# Fitting a three-helix minibinder to TniQ

A phenylalanine sits between a serine and an isoleucine in a loop of TniQ, our target protein from Magnetospirillum sp. XM-1. Around it lies a largely loop-built site, faced by a 68-residue minibinder with three helices.

Target sequence: MDGSKLKNLPMILPGTPPPIKGESLNGYLLRLSELNGYANLPQLLKIAGYKGAPYWYKPGIGDRIASLIGMSSDEFKAMSYDRGSKASSRTKAQIFGHDVSYTMLDVTNPKICPACVVDNGYIKSEWDLTSFIACPDHRTILLSRCPHCERKLSWRRPGLLTCACQRPSGRFLNQVNRL

Starting binder: MRERIERLFEELFELQRQLVELLRSGSSPDEDVQRVIERIERVVFELAREDPEMRREVRRVFRILRRR

Folding the sequences together gives this model.
């Protein structure tokens, strides 16, 4: 059996709407996980053979994740913050095609505007910038901790607006005060 | 005092809108992006000094920026 044909056999999720322009890659994966009924993003990633934290995705793993979600490797790389090179040449990340230092992105601790997610249905890439701490559209501080359990939000949570502390049925409430 | 905090937030919102516009345009020089990020960082530090309620939200930013 030709191994190249076997590795191209599709294993694609039932629900794979395209990413939205400006969507965070981890936000998109979390959205797909929620849409397809997984308990959390790590369950989805495990199908692609990935057991690590949902932060950075190396090229080989990225290719398997891209295949699972019906995305080309090039499209996946374009959404990834990793330049794909070993740190030896440059330790830079990218966002929207711009080189930025690794410290300008916080891929481990998501921040969201719950009102934007309710309005638009996705998590914006710019919210993954370390210094991007507010939502100009709703004039509120981005939510970085669950308002009920006070733990930091995680990419390992059940859905865009849910925290593990409330089991899968919970939702974050957006208590927006004008600033 | 509250007036100063409000001006800092207005500056923050404007700078964040500018940053998104620069990033999404696709043609902006990396220098312009970096300059706006640095201005945002300064406003964030000023807010941390002036608004104790923001201290938790800003603490991670401050820790990361100190690695520069």
């Amino acid at each position: 059996m030709d191994g190249s044909k076997l590795k191209n056999l599709p294993m694609i999720l039932p629900g794979t709407p395209p990413p939205i322009k400006g969507e965070s890659l981890n936000g998109y994966l979390l959205r797909l996980s929620e849409l397809n009924g997984y308990a959390n993003l790590p369950q989805l990633l495990k199908i692609a053979g990935y057991k690590g934290a949902p932060y950075w995705y190396k090229p080989g793993i990225g290719d398997r994740i891209a295949s699972l979600i019906g995305m080309s490797s090039d499209e996946f790389k374009a959404m990834s913050y990793d330049r794909g090179s070993k740190a030896s040449s440059r330790t830079k990340a990218q966002i929207f095609g711009h080189d930025v230092s690794y410290t300008m992105l916080d891929v481990t601790n998501p921040k969201i505007c719950p009102a934007c997610v309710v309005d638009n249905g996705y998590i914006k890439s710019e919210w993954d910038l370390t210094s991007f701490i507010a939502c100009p559209d709703h004039r509120t501080i981005l939510l970085s901790r669950c308002p009920h359990c006070e733990r930091k939000l995680s990419w390992r949570r059940p859905g865009l607006l849910t925290c593990a502390c409330q089991r899968p049925s919970g939702r974050f409430l957006n208590q927006v005060n004008r600033l | 005092m509250r007036e100063r905090i409000e001006r800092l937030f207005e500056e923050l919102f404007e700078l964040q809108r500018q940053l998104v516009e620069l990033l999404r345009s696709g043609s902006s020089p990396d220098e312009d992006v970096q300059r706006v990020i640095e201005r945002i960082e300064r406003v964030v530090f000023e807010l941390a000094r002036e608004d104790p309620e923001m201290r938790r939200e800003v603490r991670r930013v401050f820790r990361i920026l100190r690695r520069r």

All structures and binding effects here are computed, and only experiments could confirm them. Each round mutates the current lead, initially the starting binder, and is compared with it. Mutations are always in the binder, and residues numbered above 68 belong to TniQ.

## 1. What comes of lysine in place of Gln16, valine in place of Arg24 and glutamate in place of Arg60?

Prediction: a large loss, so the starting binder stays. On helix 1, Gln16 hydrogen-bonds to the backbone of Ile133 and Ala134. Lysine gives this up, pairing with Asp137 but approaching positively charged Lys124. Salt bridges from Arg24 to Glu126 and from Arg60 to Asp106 also vanish, and the binder shifts. Any of these could contribute.

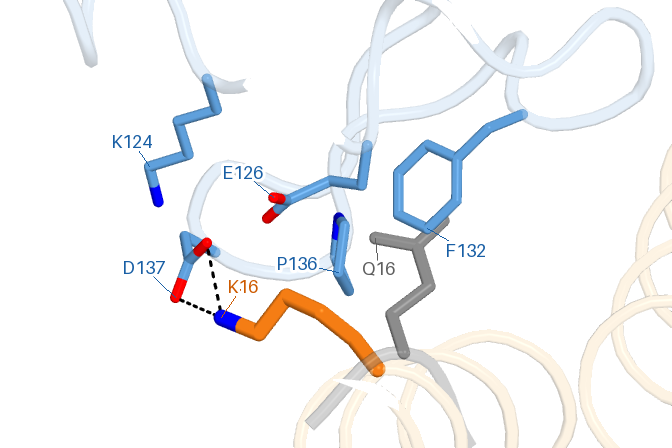
Lysine in place of Gln16 near Glu126, Phe132 and Asp137, with the old binder overlaid on the new pose, the old side chain gray, the new one orange and target residues blue. Each close-up shows one of several predicted models, with close polar atoms joined by dashes; only those that persist from model to model count as bonds in the text.

## 2. How about tryptophan in place of Phe13, asparagine in place of Asp30 and methionine in place of Ile64?

Prediction: little change, and nothing is kept. Tryptophan covers much of the phenylalanine's patch, including Ala134, Pro136, Arg139 and Leu179. Asn30 drops the hydrogen bond to His98 but also removes a negative charge near Asp99, possibly an even trade. Met64 leaves Thr103 and Thr130.

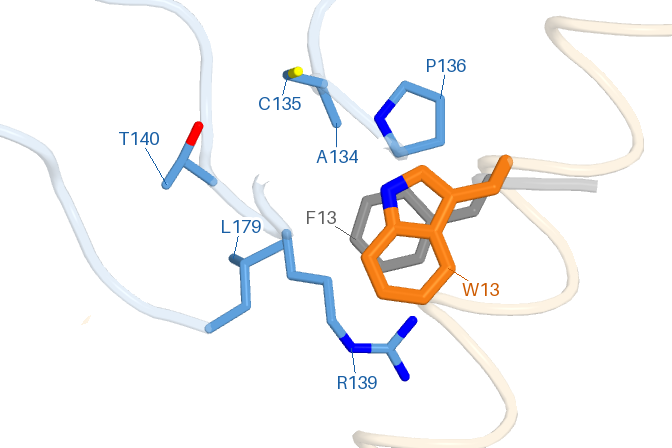
Tryptophan in place of Phe13, beside Ala134, Pro136, Arg139 and Leu179.

## 3. What follows from arginine in place of Leu12, glutamine in place of Leu19 and arginine in place of Glu41?

Prediction: these mutations sharply diminish binding in the model and are dropped. Arg12 still meets Ile133, but brings a charge to a hydrophobic contact, a plausible cost. Gln19 adds a hydrogen bond to Ser131, while Arg41 finds no lasting partner. Phe9 and Phe13 both lose Leu179, suggesting that helix 1 sits less snugly.

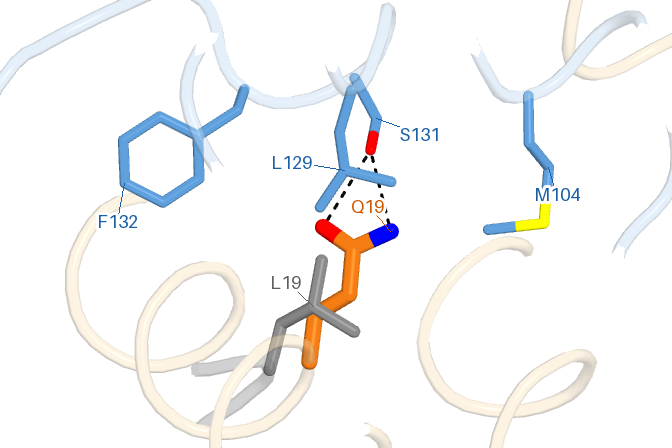
Glutamine in place of Leu19, near Leu129, Ser131 and Phe132.

## 4. How does helix 1 fare with tryptophan in place of Phe13, tyrosine in place of Arg17 and phenylalanine in place of Val20?

Prediction: a steep loss, leaving the current lead unchanged. Tyr17 loses arginine's hydrogen bond to the Pro136 backbone, Phe20 lacks valine's contact with Phe132, and Arg24 separates from Glu126. Trp13 loses Ala134 but was tolerated in round 2, so suspicion falls on the other rings or their combined bulk.

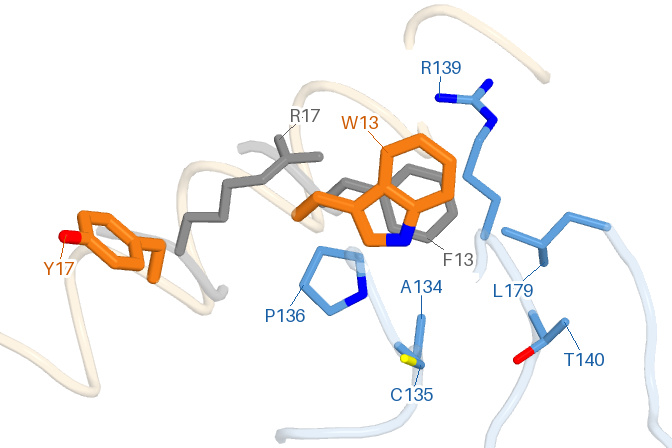
Tryptophan in place of Phe13 and tyrosine in place of Arg17, around Pro136 and Arg139.

## 5. What do leucine in place of Val44 and glycine in place of Glu53 bring?

Prediction: a gain, and this design becomes the current lead. On helix 2, the longer leucine keeps valine's contact with Ile133 and also reaches Ser131, while Glu57 now touches Ile133. Position 53 has no stable target contact either way. Fuller packing is a reasonable explanation, though glycine could act through the binder's shape.

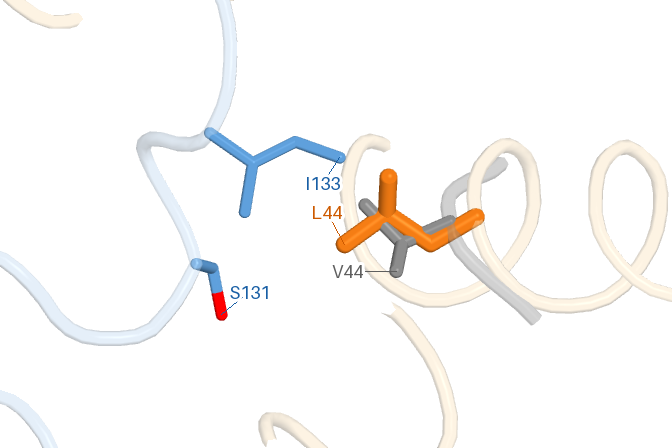
Leucine in place of Val44, next to Ser131 and Ile133.

## 6. What about glutamine in place of Phe13, leucine in place of Met54 and phenylalanine in place of Leu65?

Prediction: a large loss, so none is retained. Gln13 hydrogen-bonds to Arg139 and the Cys135 backbone but abandons Ala134 and Leu179, and Glu10 loses its salt bridge to Arg139. On helix 3, Leu54 keeps Ile141, while Phe65 trades Thr130 for Thr103. The polar contacts may be poor compensation for a lost hydrophobic ring.

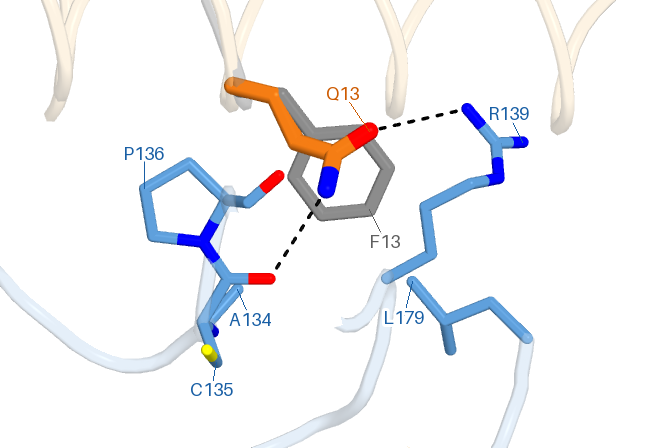
Glutamine in place of Phe13, near Cys135, Pro136 and Arg139.

## 7. Where do leucine in place of Phe13, lysine in place of Gln16 and tyrosine in place of Ser28 take us?

Prediction: to much weaker modelled binding, and the current lead stands. Leu13 holds only Pro136 from the old patch. Lys16 again exchanges backbone hydrogen bonds for a position near Asp137 and Lys124. Tyr28, in a binder loop, merely grazes His98 as serine did, making the helix 1 mutations likelier causes.

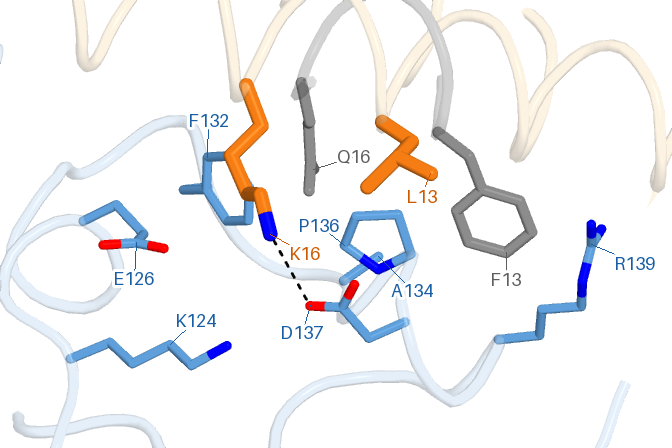
Lysine in place of Gln16 and leucine in place of Phe13, with Lys124, Phe132, Pro136 and Asp137.

## 8. What happens with alanine in place of Phe9 and glutamine in place of Arg68?

Prediction: no real difference, and the pair is set aside. Even alanine touches Leu179, and Met54 now joins it there. Gln68 gives up only faint contact with Tyr102 and Thr103 at the binder's tail. Neither original side chain appears essential.

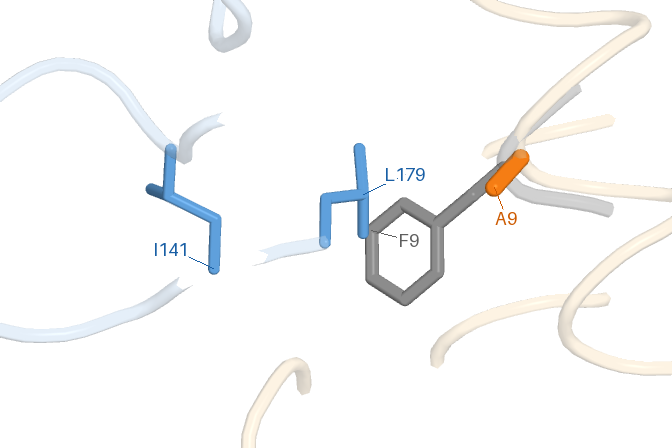
Alanine in place of Phe9, near Ile141 and Leu179.

## 9. How do lysine in place of Asp30 and alanine in place of Arg67 compare?

Prediction: about level with the current lead, which remains. Lys30 sheds the His98 hydrogen bond and the likely repulsion from Asp99, without forming a salt bridge. Position 67 only brushes Thr103, before and after. Together with round 2, this suggests that Asp30 contributes little overall.

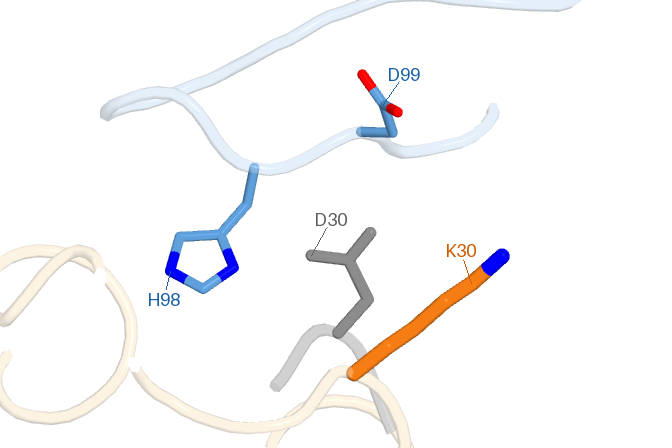
Lysine in place of Asp30, with His98 and Asp99.

## 10. What is the effect of arginine in place of Glu10 and lysine in place of Gln16?

Prediction: a heavy loss, and both are discarded. Arg10 cannot keep the salt bridge to Arg139, although Glu6 takes it up. Lys16 lies against Phe132 and Pro136 without bonding to the backbone, and Phe13 loses much of its patch. Lysine lacks glutamine's ability to both donate and accept hydrogen bonds, which may explain its repeated association with losses.

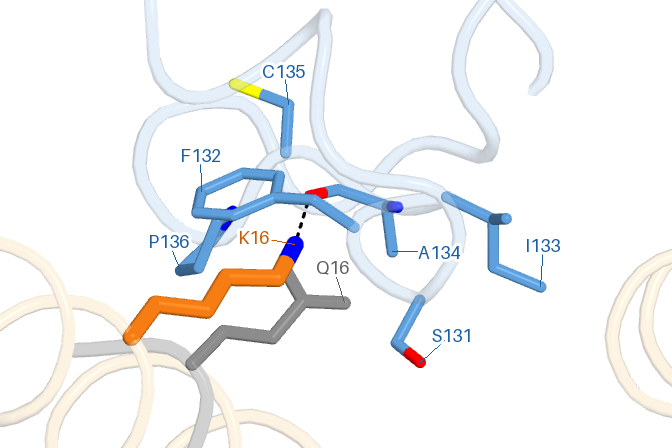
Lysine in place of Gln16, along the loop from Ser131 to Pro136.

## 11. What changes with valine in place of Ile40, asparagine in place of Arg56 and valine in place of Ile64?

Prediction: binding is computed to hold steady, and the current lead stays. Val40 still reaches Ser131, and Val64 keeps Thr130 while releasing Asp106. Asn56 removes a positive charge near Arg145 but makes no contact of its own. These positions seem to tolerate smaller side chains.

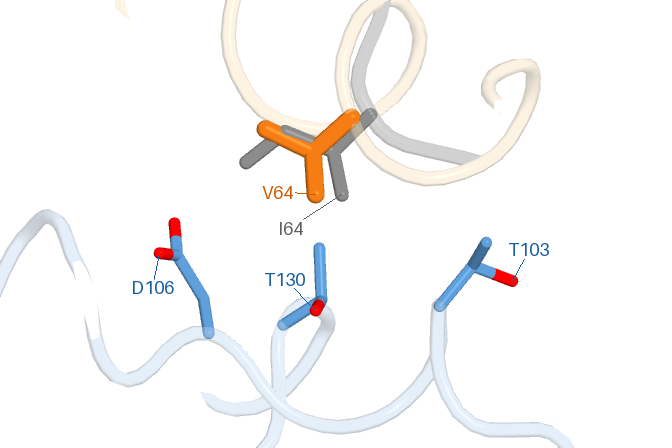
Valine in place of Ile64, near Thr103, Asp106 and Thr130.

## 12. What results from methionine in place of Phe9, glutamate in place of Gln16 and arginine in place of Leu44?

Prediction: a loss, milder than the earlier ones, and nothing carries forward. Met9 leaves Leu179. Unlike lysine, Glu16 preserves hydrogen bonding to the Ile133 and Ala134 backbone. Arg44 bonds to the Thr130 backbone but places a charge beside hydrophobic Ile133. The binder shifts and Arg60 parts from Asp106, so the cost cannot be assigned to one mutation.

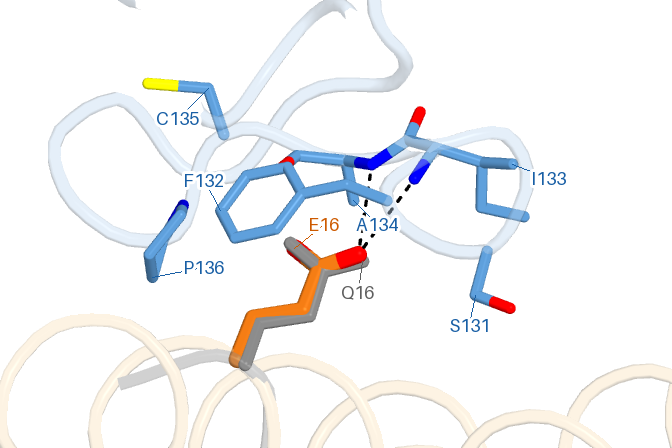
Glutamate in place of Gln16, beside Phe132, Ile133, Ala134 and Pro136.

## 13. How does the binder respond to asparagine in place of Val20 and tryptophan in place of Met54?

Prediction: a large loss, and the pair is dropped. Polar Asn20 keeps Glu126 but loses Phe132, as phenylalanine did in round 4, hinting that valine's compact hydrophobic shape matters. Trp54 still meets Ile141, though its bulk may disturb neighbors: Glu57 loses Ile133.

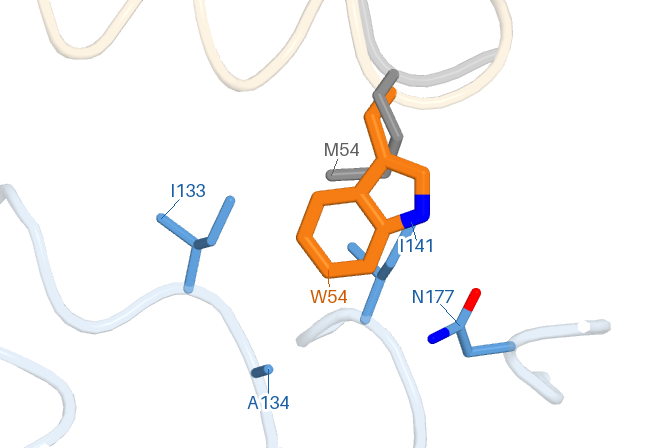
Tryptophan in place of Met54, near Ile133 and Ile141.

## 14. What do aspartate in place of Glu57 and glutamate in place of Arg67 do?

Prediction: essentially no change, so neither is adopted. The shorter Asp57 loses the hydrogen bond to Ser144 and only skims Ile133. Arg60 gains a hydrogen bond to Asn109, which may compensate. Position 67 stays marginal despite its reversed charge.

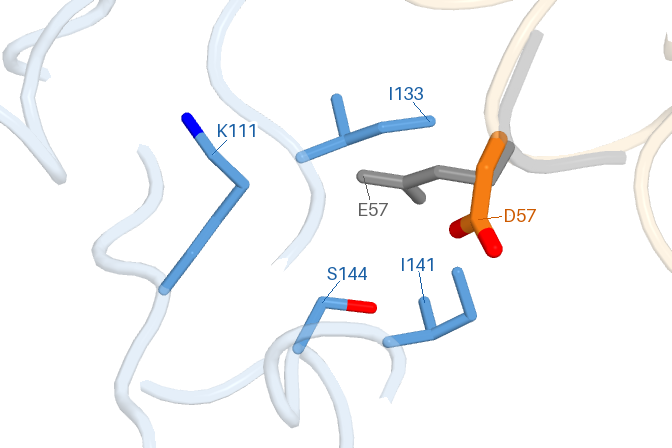
Aspartate in place of Glu57, near Ile133, Ile141 and Ser144.

## 15. What comes of isoleucine in place of Leu23, isoleucine in place of Val33 and arginine in place of Ile64?

Prediction: the trio is expected to boost binding and becomes the current lead. Ile23 keeps Phe96 and exchanges His98 for hydrophobic Val100 and Leu129. Ile33 moves from His98 to Met104. Arg64 keeps Thr130, rests against Tyr102 and hydrogen-bonds to the backbone of Tyr102 and Leu105, which isoleucine, methionine and valine side chains cannot do. Better hydrophobic matching and the new bonds may both help.

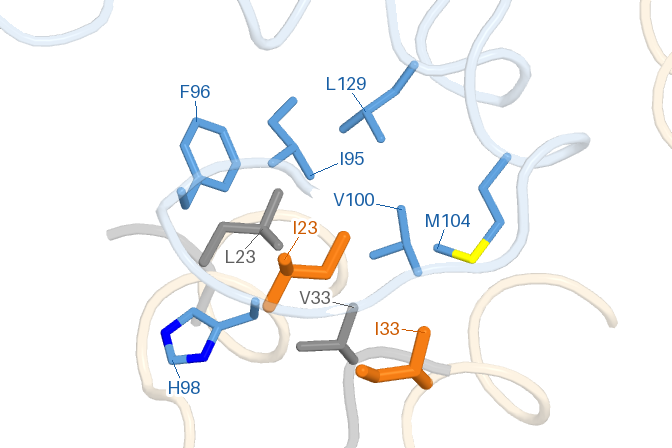
Isoleucine in place of both Leu23 and Val33, among Phe96, His98, Val100, Met104 and Leu129.

## 16. How about methionine in place of Phe13, glutamate in place of Leu19 and valine in place of Ile37?

Prediction: a similar result to the current lead, which is retained. Met13 keeps only Pro136 and Arg139, but Phe9 gains Ala134, Arg139 and Thr140, perhaps covering for it. Val37 keeps Met104. Glu19 hydrogen-bonds to Ser131, so polarity here alone probably does not explain round 3.

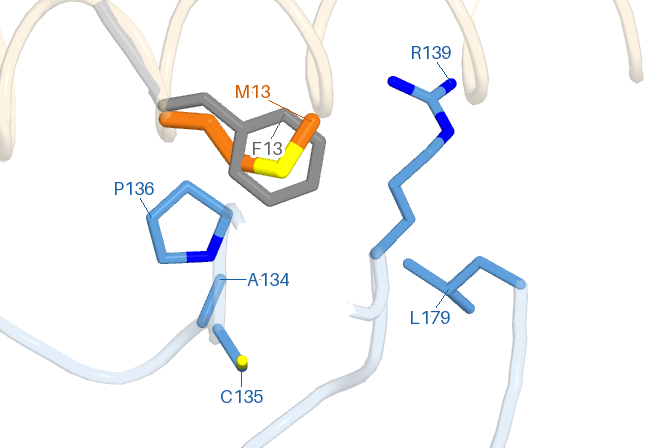
Methionine in place of Phe13, with Ala134, Pro136, Arg139 and Leu179.

## The resulting design

The best design comes from round 15 and carries Ile23, Ile33, Leu44, Gly53 and Arg64. It is predicted to bind better than the starting binder, with a confidently modelled interface.

Final binder: MRERIERLFEELFELQRQLVELIRSGSSPDEDIQRVIERIERVLFELAREDPGMRREVRRVFRRLRRR

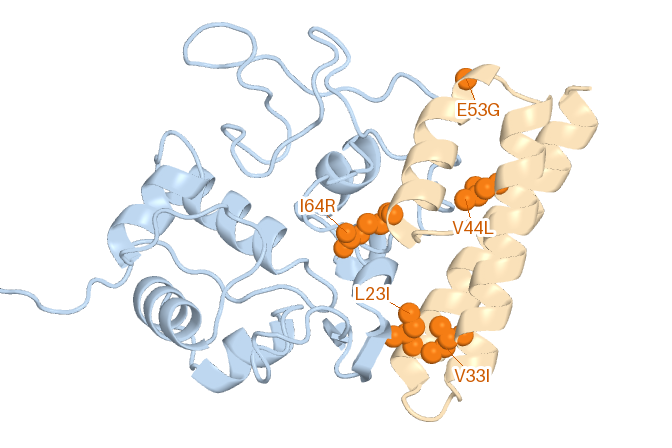
The whole final complex, with TniQ pale blue, the binder pale orange and side chains that differ from the start as orange spheres.

## What TniQ wants from a binder

The predictions favor a helix 1 anchored on the loop around Phe132, with Gln16 bonding to the Ile133 and Ala134 backbone and compact Val20 against Phe132. Position 13 suits a large hydrophobic side chain over Pro136 and Arg139: phenylalanine, or in some combinations tryptophan or methionine.

They also favor hydrophobic cover for Ile133 from Leu12 and Leu44, for Ile141 from Met54, and for Phe96, Val100, Met104 and Leu129 from Ile23 and Ile33. Arg64 supplies backbone hydrogen bonds, while Glu10 and Arg60 pair with Arg139 and Asp106. Positions 30, 67 and 68 look permissive.

The predictions argue against lysine at 16 most consistently. Arginine at 12 or 44, phenylalanine or asparagine at 20, glutamine or leucine at 13, and leucine or tryptophan at 54 also appear only in predicted losses. Every mutation came with others, so these preferences remain inferences.